# Designing a minibinder against a Micromonospora acyl-CoA thioesterase

How does a small protein grip a surface that is part oily and part charged? This site on an acyl-CoA thioesterase from Micromonospora offers a strand with free backbone hydrogen-bonding groups and mixed side chains, beside a helical surface and an arginine-bearing loop. A binder must cover the nonpolar patches while repaying polar groups for the water they lose.

Target sequence: MTAVRELRWRVEHVDTDAGGVVHFTRYASLLESALLENLDQLGVGVRGLGAEGLELAVRDLRMRYAASARFLDRVRVAVRVERVAGATCEVSGAVHRESDDDTPGELLASGTLVLCVVERATGRAAPLPSSLRRAMWGWKRETGTEGDCDD

Starting binder, 65 residues: SEIELRLFADSPEEARRLMREVREKIRKYARLAAAGDEEGLMAYRYYASLYPYAYRHLLGRFERQ

Predicted starting complex, target first:
Amino acid sequence: MTAVRELRWRVEHVDTDAGGVVHFTRYASLLESALLENLDQLGVGVRGLGAEGLELAVRDLRMRYAASARFLDRVRVAVRVERVAGATCEVSGAVHRESDDDTPGELLASGTLVLCVVERATGRAAPLPSSLRRAMWGWKRETGTEGDCDD
Amino acid sequence: SEIELRLFADSPEEARRLMREVREKIRKYARLAAAGDEEGLMAYRYYASLYPYAYRHLLGRFERQ
């Protein structure tokens, strides 16, 4: 039984420009952090892949910026699995300003990460290991099951 | 505005080529920004801010070896 974990983060001064607005690169880092936290919880993060001689790599990044967070804003970062293939998988994510009632607040940024793995010994891309594919499929089903409400 | 980056290469040579493409995008949008294009200014800021991130993914992993 695996739960989707949102990353919660508070904007700090070091993350903002002189006007108090979050640096754009921070949103990409937040999506990556939320992904890695979920993979670690599933046993297929940095340590799990490393035990198989593999490293996770981001092959492609797509980002859309909708609004800016400011100093001391609190945000929620959610990532979901969109697709799992033999050599790559795709996740999407969103950064929302935190709201009081567990619903997403204002959308700040969204993005898509296409992931692959590399063999540490060669630095070359490899097929996704079965452990990662099973974990990502399980995560995808949990997210889809949550969306298929049978209230 | 939407930003797209390819962040993986199989060799340092390909990684340098992809980094050149990022720099070309930055130059393109810098010219649009100088001409007063508001969308160009925003794209310039996005790509310029992401340059170190792209470098880390494309070239940084070869420097660790």

All structures and binding outcomes here come from computation, and none from measurement.

The binder pairs its first strand with target residues Arg59 to Met63, and lays its second helix against the target's Phe24, Thr25, Ala28 and Glu32. Each mutant is compared with the baseline, the best design so far. Mutations are always in the binder, and target residues are identified as such.

## Histidine in place of Leu5, arginine in place of Tyr46

Leu5 pairs through its backbone with target Leu61, and Tyr46 rests against target Phe24 and Tyr65. The mutant is predicted to bind far worse. It yields no reliable complex, so contacts offer no explanation, though either polar replacement could disrupt hydrophobic packing.

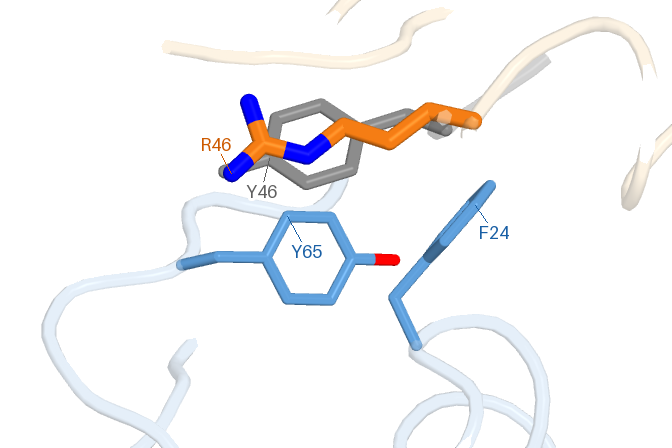
Arginine in place of Tyr46 near target Phe24 and Tyr65, with the old side chain gray, the new one orange and target residues blue. The close-ups each come from a single predicted structure, whose polar contacts are dashed; some don't hold up in repeat predictions, and the text doesn't count them.

## Serine in place of Glu4, asparagine in place of His57

Glu4 forms a salt bridge with target Arg62, while His57 hydrogen-bonds to target Glu32. Computed binding goes down. Ser4 still touches that arginine but cannot pair charges with it, Asn57 makes no lasting contact, and binder Tyr53 leaves target Ala28. Asparagine may be too short for the job, though the serine could also contribute.

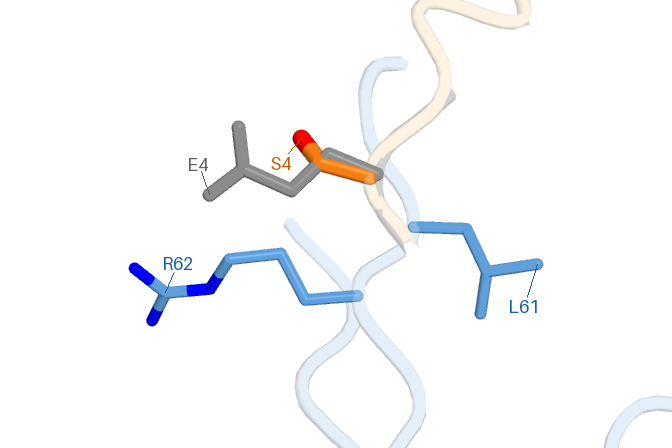
Serine in place of Glu4, near target Leu61 and Arg62.

## Histidine in place of Leu5, lysine in place of Arg61

Leu5 belongs to the paired strand, and the binder's Arg61 hydrogen-bonds to the backbone of target Gly123. This mutant ranks far lower, again without a trustworthy pose. Suspicion falls on His5, common to both such results. Histidine can make the same backbone bonds as leucine, so the side chain may be what matters.

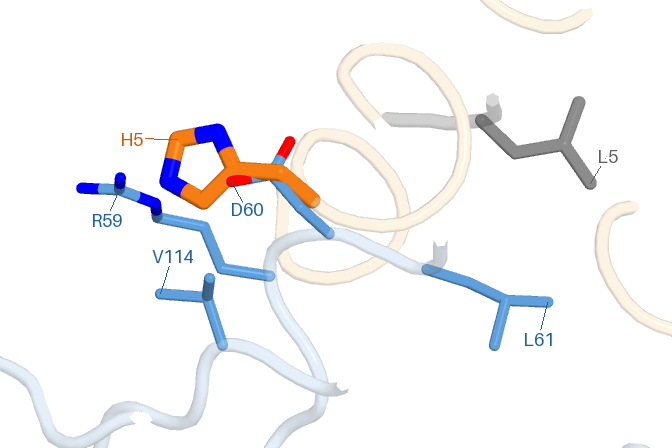
Histidine in place of Leu5, overlaid on the earlier design's pose near target Arg59, Asp60, Leu61 and Val114.

## Valine in place of Tyr46, phenylalanine in place of Ser49

Both original residues touch target Phe24, and Tyr46 also reaches target Tyr65. The pair is predicted to be damaging. Val46 keeps only Phe24, Phe49 lies against target Thr25, and binder Tyr53 loses target Ala28 and Leu61. Although binder Ser1 gains a backbone bond to target Tyr65, the redistributed bulk probably seats the helix less well.

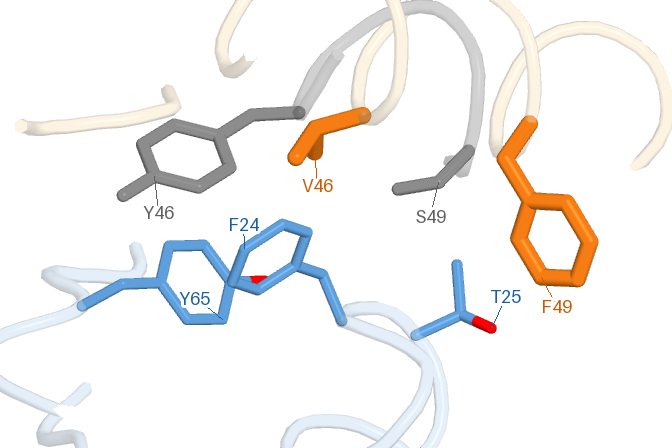
Valine in place of Tyr46 and phenylalanine in place of Ser49, near target Phe24, Thr25 and Tyr65.

## Glutamate in place of Asp10, methionine in place of Tyr46

Asp10, in the loop after the strand, only grazes target Ala125. Tyr46 lies against target Phe24 and Tyr65. Computed binding goes up, and both mutations enter the baseline.

The longer Glu10 reaches target Arg124 and hydrogen-bonds to the backbone of target Ala125. Met46 keeps both aromatic partners, while binder Ser49 gains hydrogen bonds to the backbone of target Phe24 and Thr25. Flexible methionine may let the helix settle closer, but the credit cannot be divided.

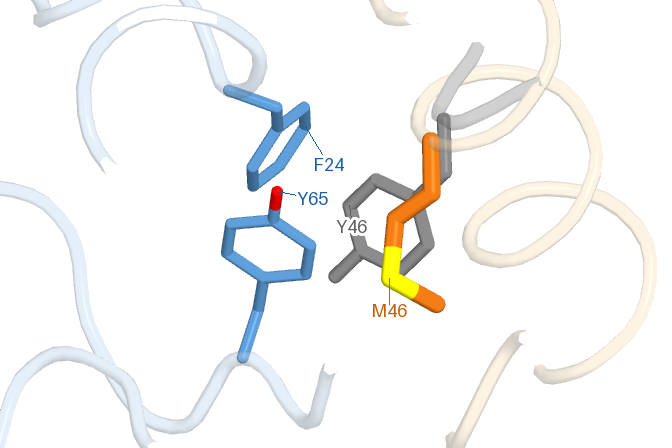
Methionine in place of Tyr46, near target Phe24 and Tyr65.

## Methionine in place of Leu7, arginine in place of Glu10

Leu7 nestles against target Val58 and Leu61 and pairs with the backbone of target Arg59. Glu10 holds target Arg124 and Ala125. The mutant ranks far lower. Met7 loses target Leu61, Arg10 makes no lasting contact, and binder Ser49 loses its hydrogen bonds. A poorer fit at position 7 and repulsion from target Arg124 are both plausible.

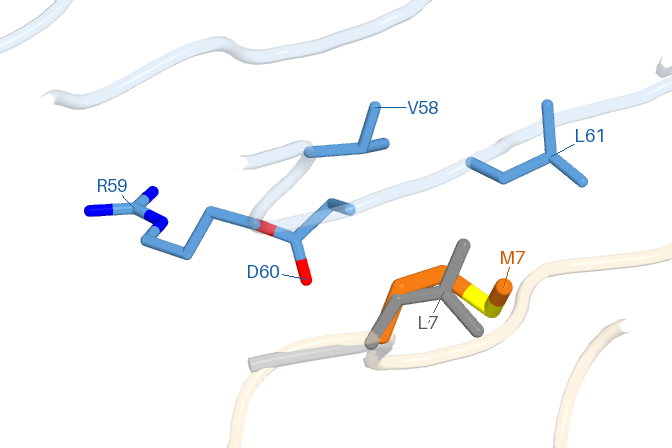
Methionine in place of Leu7, near target Val58, Arg59, Asp60 and Leu61.

## Alanine in place of Ser1, valine in place of Leu7

Ser1 brushes target Met63, Arg64 and Tyr65, while Leu7 spans target Val58 and Leu61. Predicted binding is worse. Ala1 gains a backbone bond to target Tyr65, and the helix adds some packing, but Val7 misses target Leu61 and binder Ser49 again loses its hydrogen bonds. Valine probably underfills leucine's space.

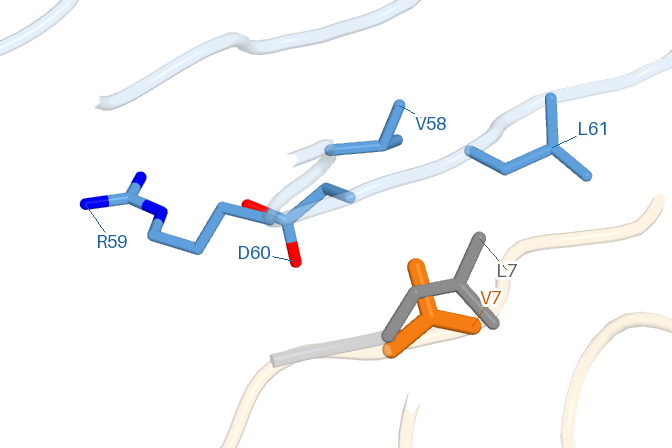
Valine in place of Leu7, near target Val58, Arg59, Asp60 and Leu61.

## Serine in place of Glu10, histidine in place of Met46

Glu10 engages the target's Arg124 and Ala125, and Met46 its Phe24 and Tyr65. These mutations are predicted to be damaging. Ser10 falls out of contact, and binder Ser49 loses its bond to target Phe24. His46 still touches both rings, but a rigid, polar side chain may suit them less well than methionine.

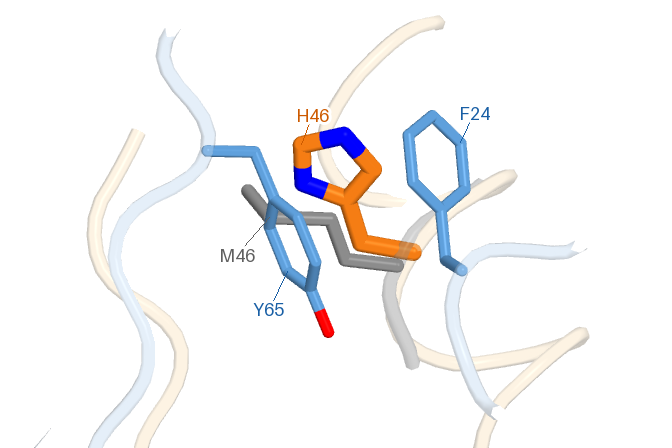
Histidine in place of Met46, near target Phe24 and Tyr65.

## Serine in place of Glu4, alanine in place of Met42

In this baseline, Glu4 touches target Arg62 but also lies near the like-charged target Asp60. Met42 touches target Phe24. The pair is predicted to be tolerated, with no gain, so the baseline stands. Ser4 only skims the target, Ala42 loses contact, and binder Ser49 loses its hydrogen bonds. Relief of repulsion may offset these losses, or they may matter little.

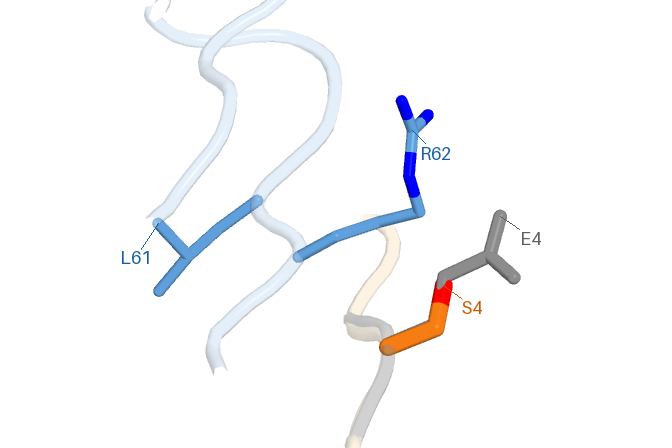
Serine in place of Glu4, beside target Leu61 and Arg62.

## Lysine in place of Ala48, lysine in place of His57

Ala48 has no regular target partner. His57 hydrogen-bonds to target Glu32 and touches target Val58. The mutant is predicted to bind better, and both lysines join the baseline.

Lys57 forms a salt bridge with target Glu32, while Lys48 stays clear of the target. Lysine is long and reliably positive, whereas histidine is mostly neutral, so position 57 is the likelier source of the gain. An indirect effect of Lys48 remains possible.

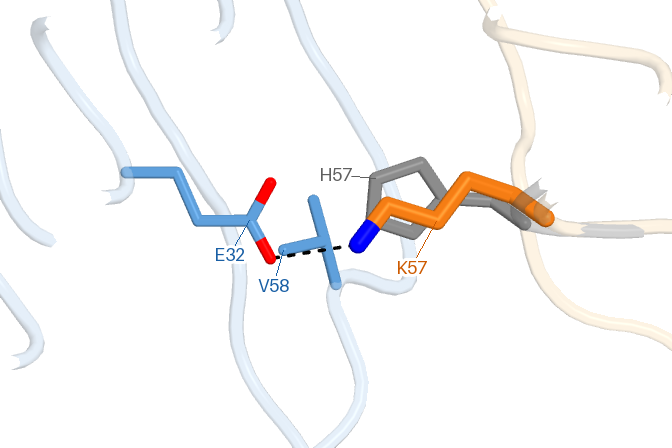
Lysine in place of His57, near target Glu32 and Val58.

## Serine in place of Glu4, proline in place of Glu38

Glu4 sits by target Asp60 and Arg62, while Glu38, in the second helix, is outside the interface. Computed binding is essentially unchanged. Ser4 makes only glancing contact and Pro38 none. Attraction and repulsion at Glu4 may roughly cancel.

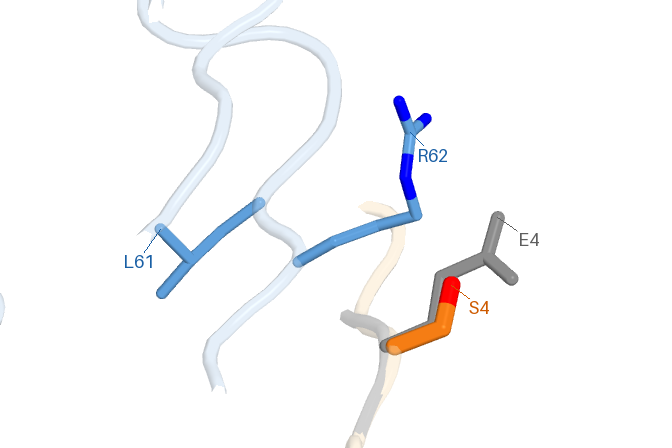
Serine in place of Glu4, shown with target Leu61 and Arg62.

## Valine in place of Ile3, isoleucine in place of Glu10

Ile3 meets target Met63 through both backbone and side chain. Glu10 now forms a salt bridge with target Arg124, besides its bond to target Ala125. The mutant ranks about level with the baseline. Val3 keeps isoleucine's contacts, while Ile10 makes no lasting ones. Glutamate is therefore dispensable here, though a new backbone bond from binder Ser1 to target Tyr65 may compensate.

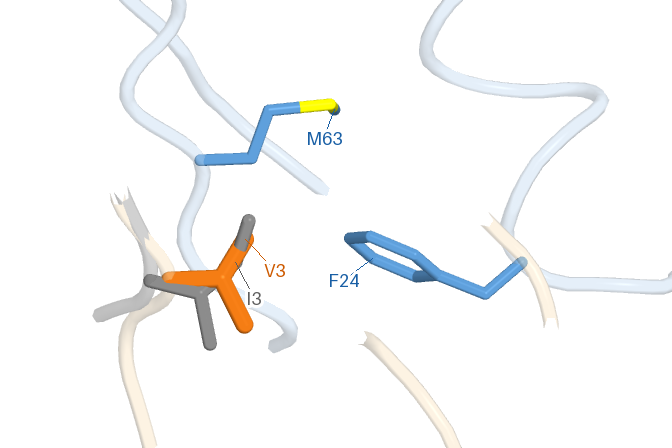
Valine in place of Ile3, near target Phe24 and Met63.

## Tyrosine in place of Phe8, histidine in place of Lys57

Phe8 lies against target Arg59, Cys116 and Val118, and Lys57 pairs with target Glu32. Computed binding goes down. Tyr8 gains hydrogen bonds to the backbone of target Gly123 and Ala125 but leaves target Cys116, and binder Glu10 loses its packing and hydrogen bond in that loop. His57 trades the salt bridge for a hydrogen bond, consistent with a preference for lysine, although tyrosine may share the blame.

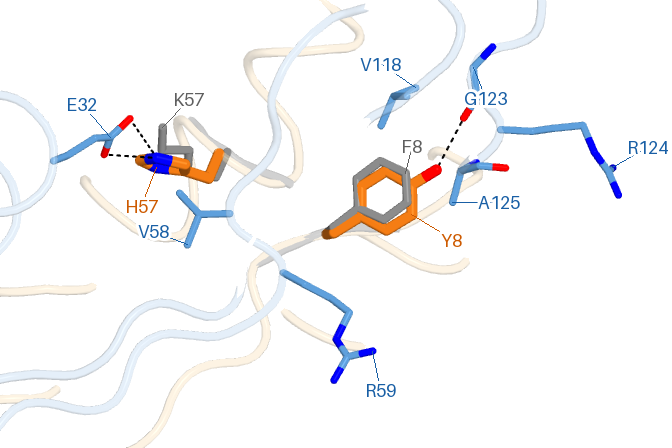
Tyrosine in place of Phe8 and histidine in place of Lys57, with target residues including Glu32, Arg59, Val118, Gly123 and Ala125.

## Serine in place of Glu4, glycine in place of Pro52

Glu4 neighbors target Asp60 and Arg62, and Pro52 has no persistent target contact. Predicted binding holds steady. Ser4 skims the surface and Gly52 stays off it. Serine's repeated tolerance suggests that Asn57 caused the earlier drop, although the baseline differed then.

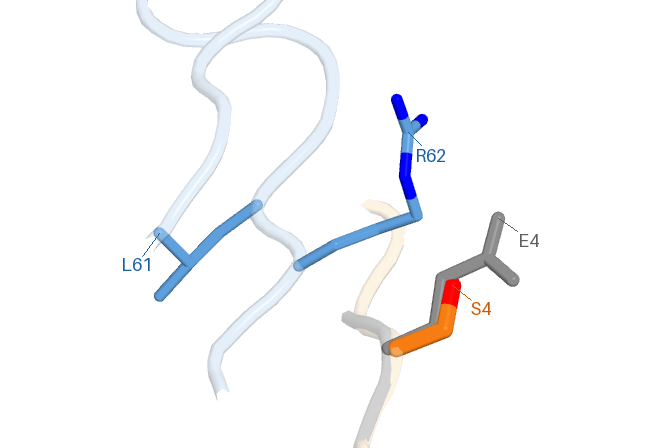
Serine in place of Glu4, next to target Leu61 and Arg62.

## Proline in place of Glu38, glycine in place of Pro52

Neither original helix residue engages the target. The pair is predicted to be tolerated, without advantage. Neither replacement makes contact, and binder Leu50 takes over from Met42 against target Phe24. The interface apparently absorbs these backbone changes.

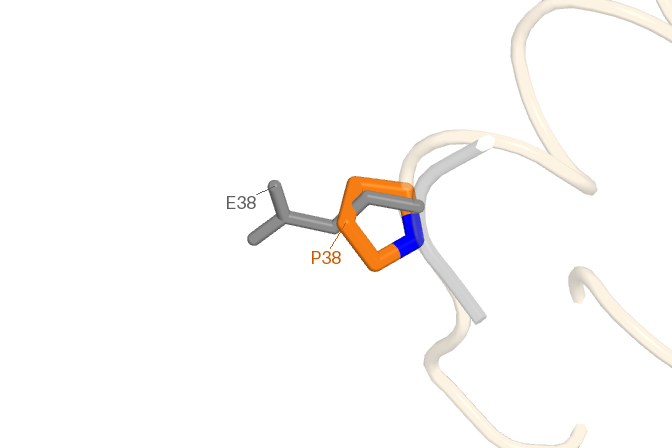
Proline in place of Glu38, with no target residue near enough to draw.

## Phenylalanine in place of Glu4, phenylalanine in place of Leu7

Glu4 touches target Arg62, and Leu7 fits against target Val58 and Leu61. The mutant is predicted to bind far worse. Phe4 lies across target Asp60 and Arg62, and Phe7 keeps all of leucine's partners. Elsewhere, binder Arg6, Glu10 and Ser49 lose contacts. The bulky rings may distort the fit, or Phe4 may cover charges that prefer water.

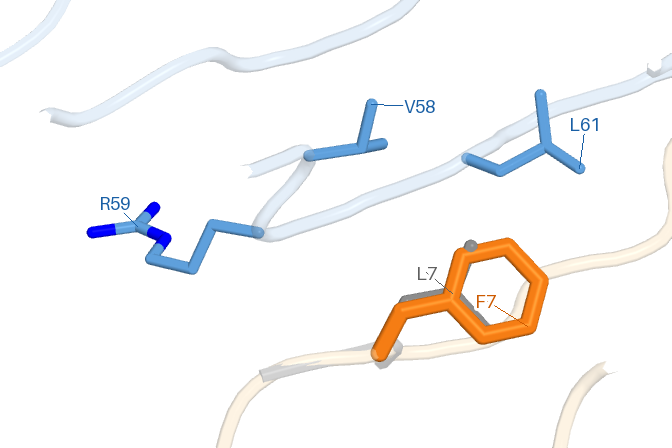
Phenylalanine in place of Leu7, near target Val58, Arg59 and Leu61.

## Arginine in place of Ala43, glycine in place of Pro52

Ala43 and Pro52 both lack regular target partners. Computed binding stays about the same. Their replacements also remain out of contact, and small shifts along the strand and loop appear to balance out.

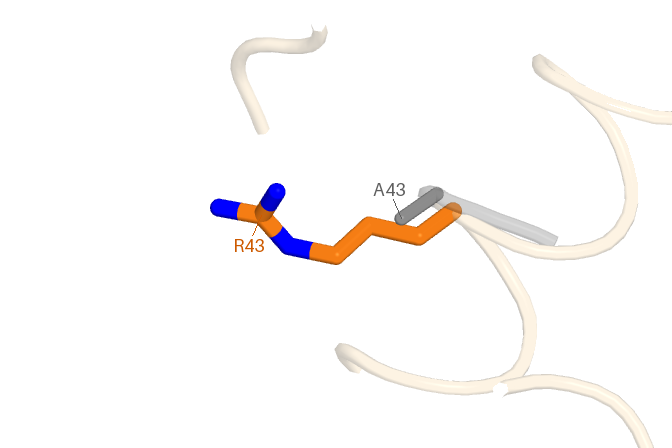
Arginine in place of Ala43, with no target residue close enough to show.

## What the predictions favor

The best design carries glutamate in place of Asp10, methionine in place of Tyr46, and lysine in place of both Ala48 and His57. It ranks far higher than the start, with a confidently predicted interface.

Final binder: SEIELRLFAESPEEARRLMREVREKIRKYARLAAAGDEEGLMAYRMYKSLYPYAYRKLLGRFERQ

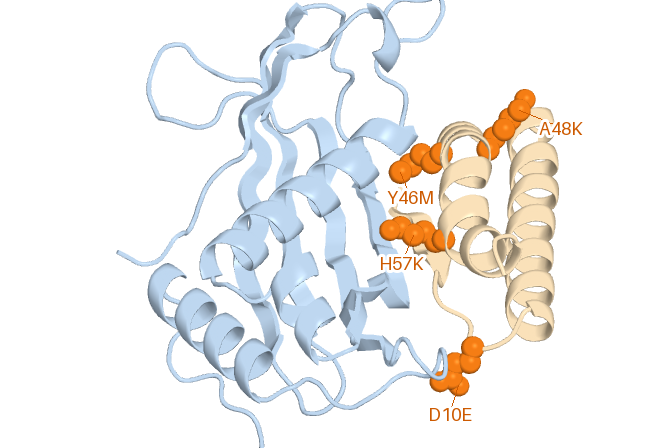
The final complex, with the target pale blue, the binder pale orange and side chains that differ from the start as orange spheres.

The predictions favor a strand whose positions 3, 5 and 7 pair with the backbone of target Met63, Leu61 and Arg59. Position 3 accepts isoleucine or valine. Leucine is preferred at 5 and 7: every mutant with histidine at 5, or methionine, valine or phenylalanine at 7, ranks lower, although each carries a second mutation. Phe8 supplies a nonpolar ring for target Cys116 and Val118.

On the helix, the models favor a flexible, nonpolar side chain at 46 against target Phe24 and Tyr65, a small hydrogen-bonding serine at 49, and a long positive side chain at 57 for target Glu32. Leu50 and Tyr53 cover target Thr25 and Ala28 between these sites. Glutamate at 10 complements target Arg124 but is not essential, and positions 4, 38, 42, 43 and 52 allow some freedom.

The predictions argue against polar or short replacements at 46, a positive charge at 10, and added aromatic bulk at 4, 7 or 49. Because the mutations come in pairs, each of these preferences remains an inference.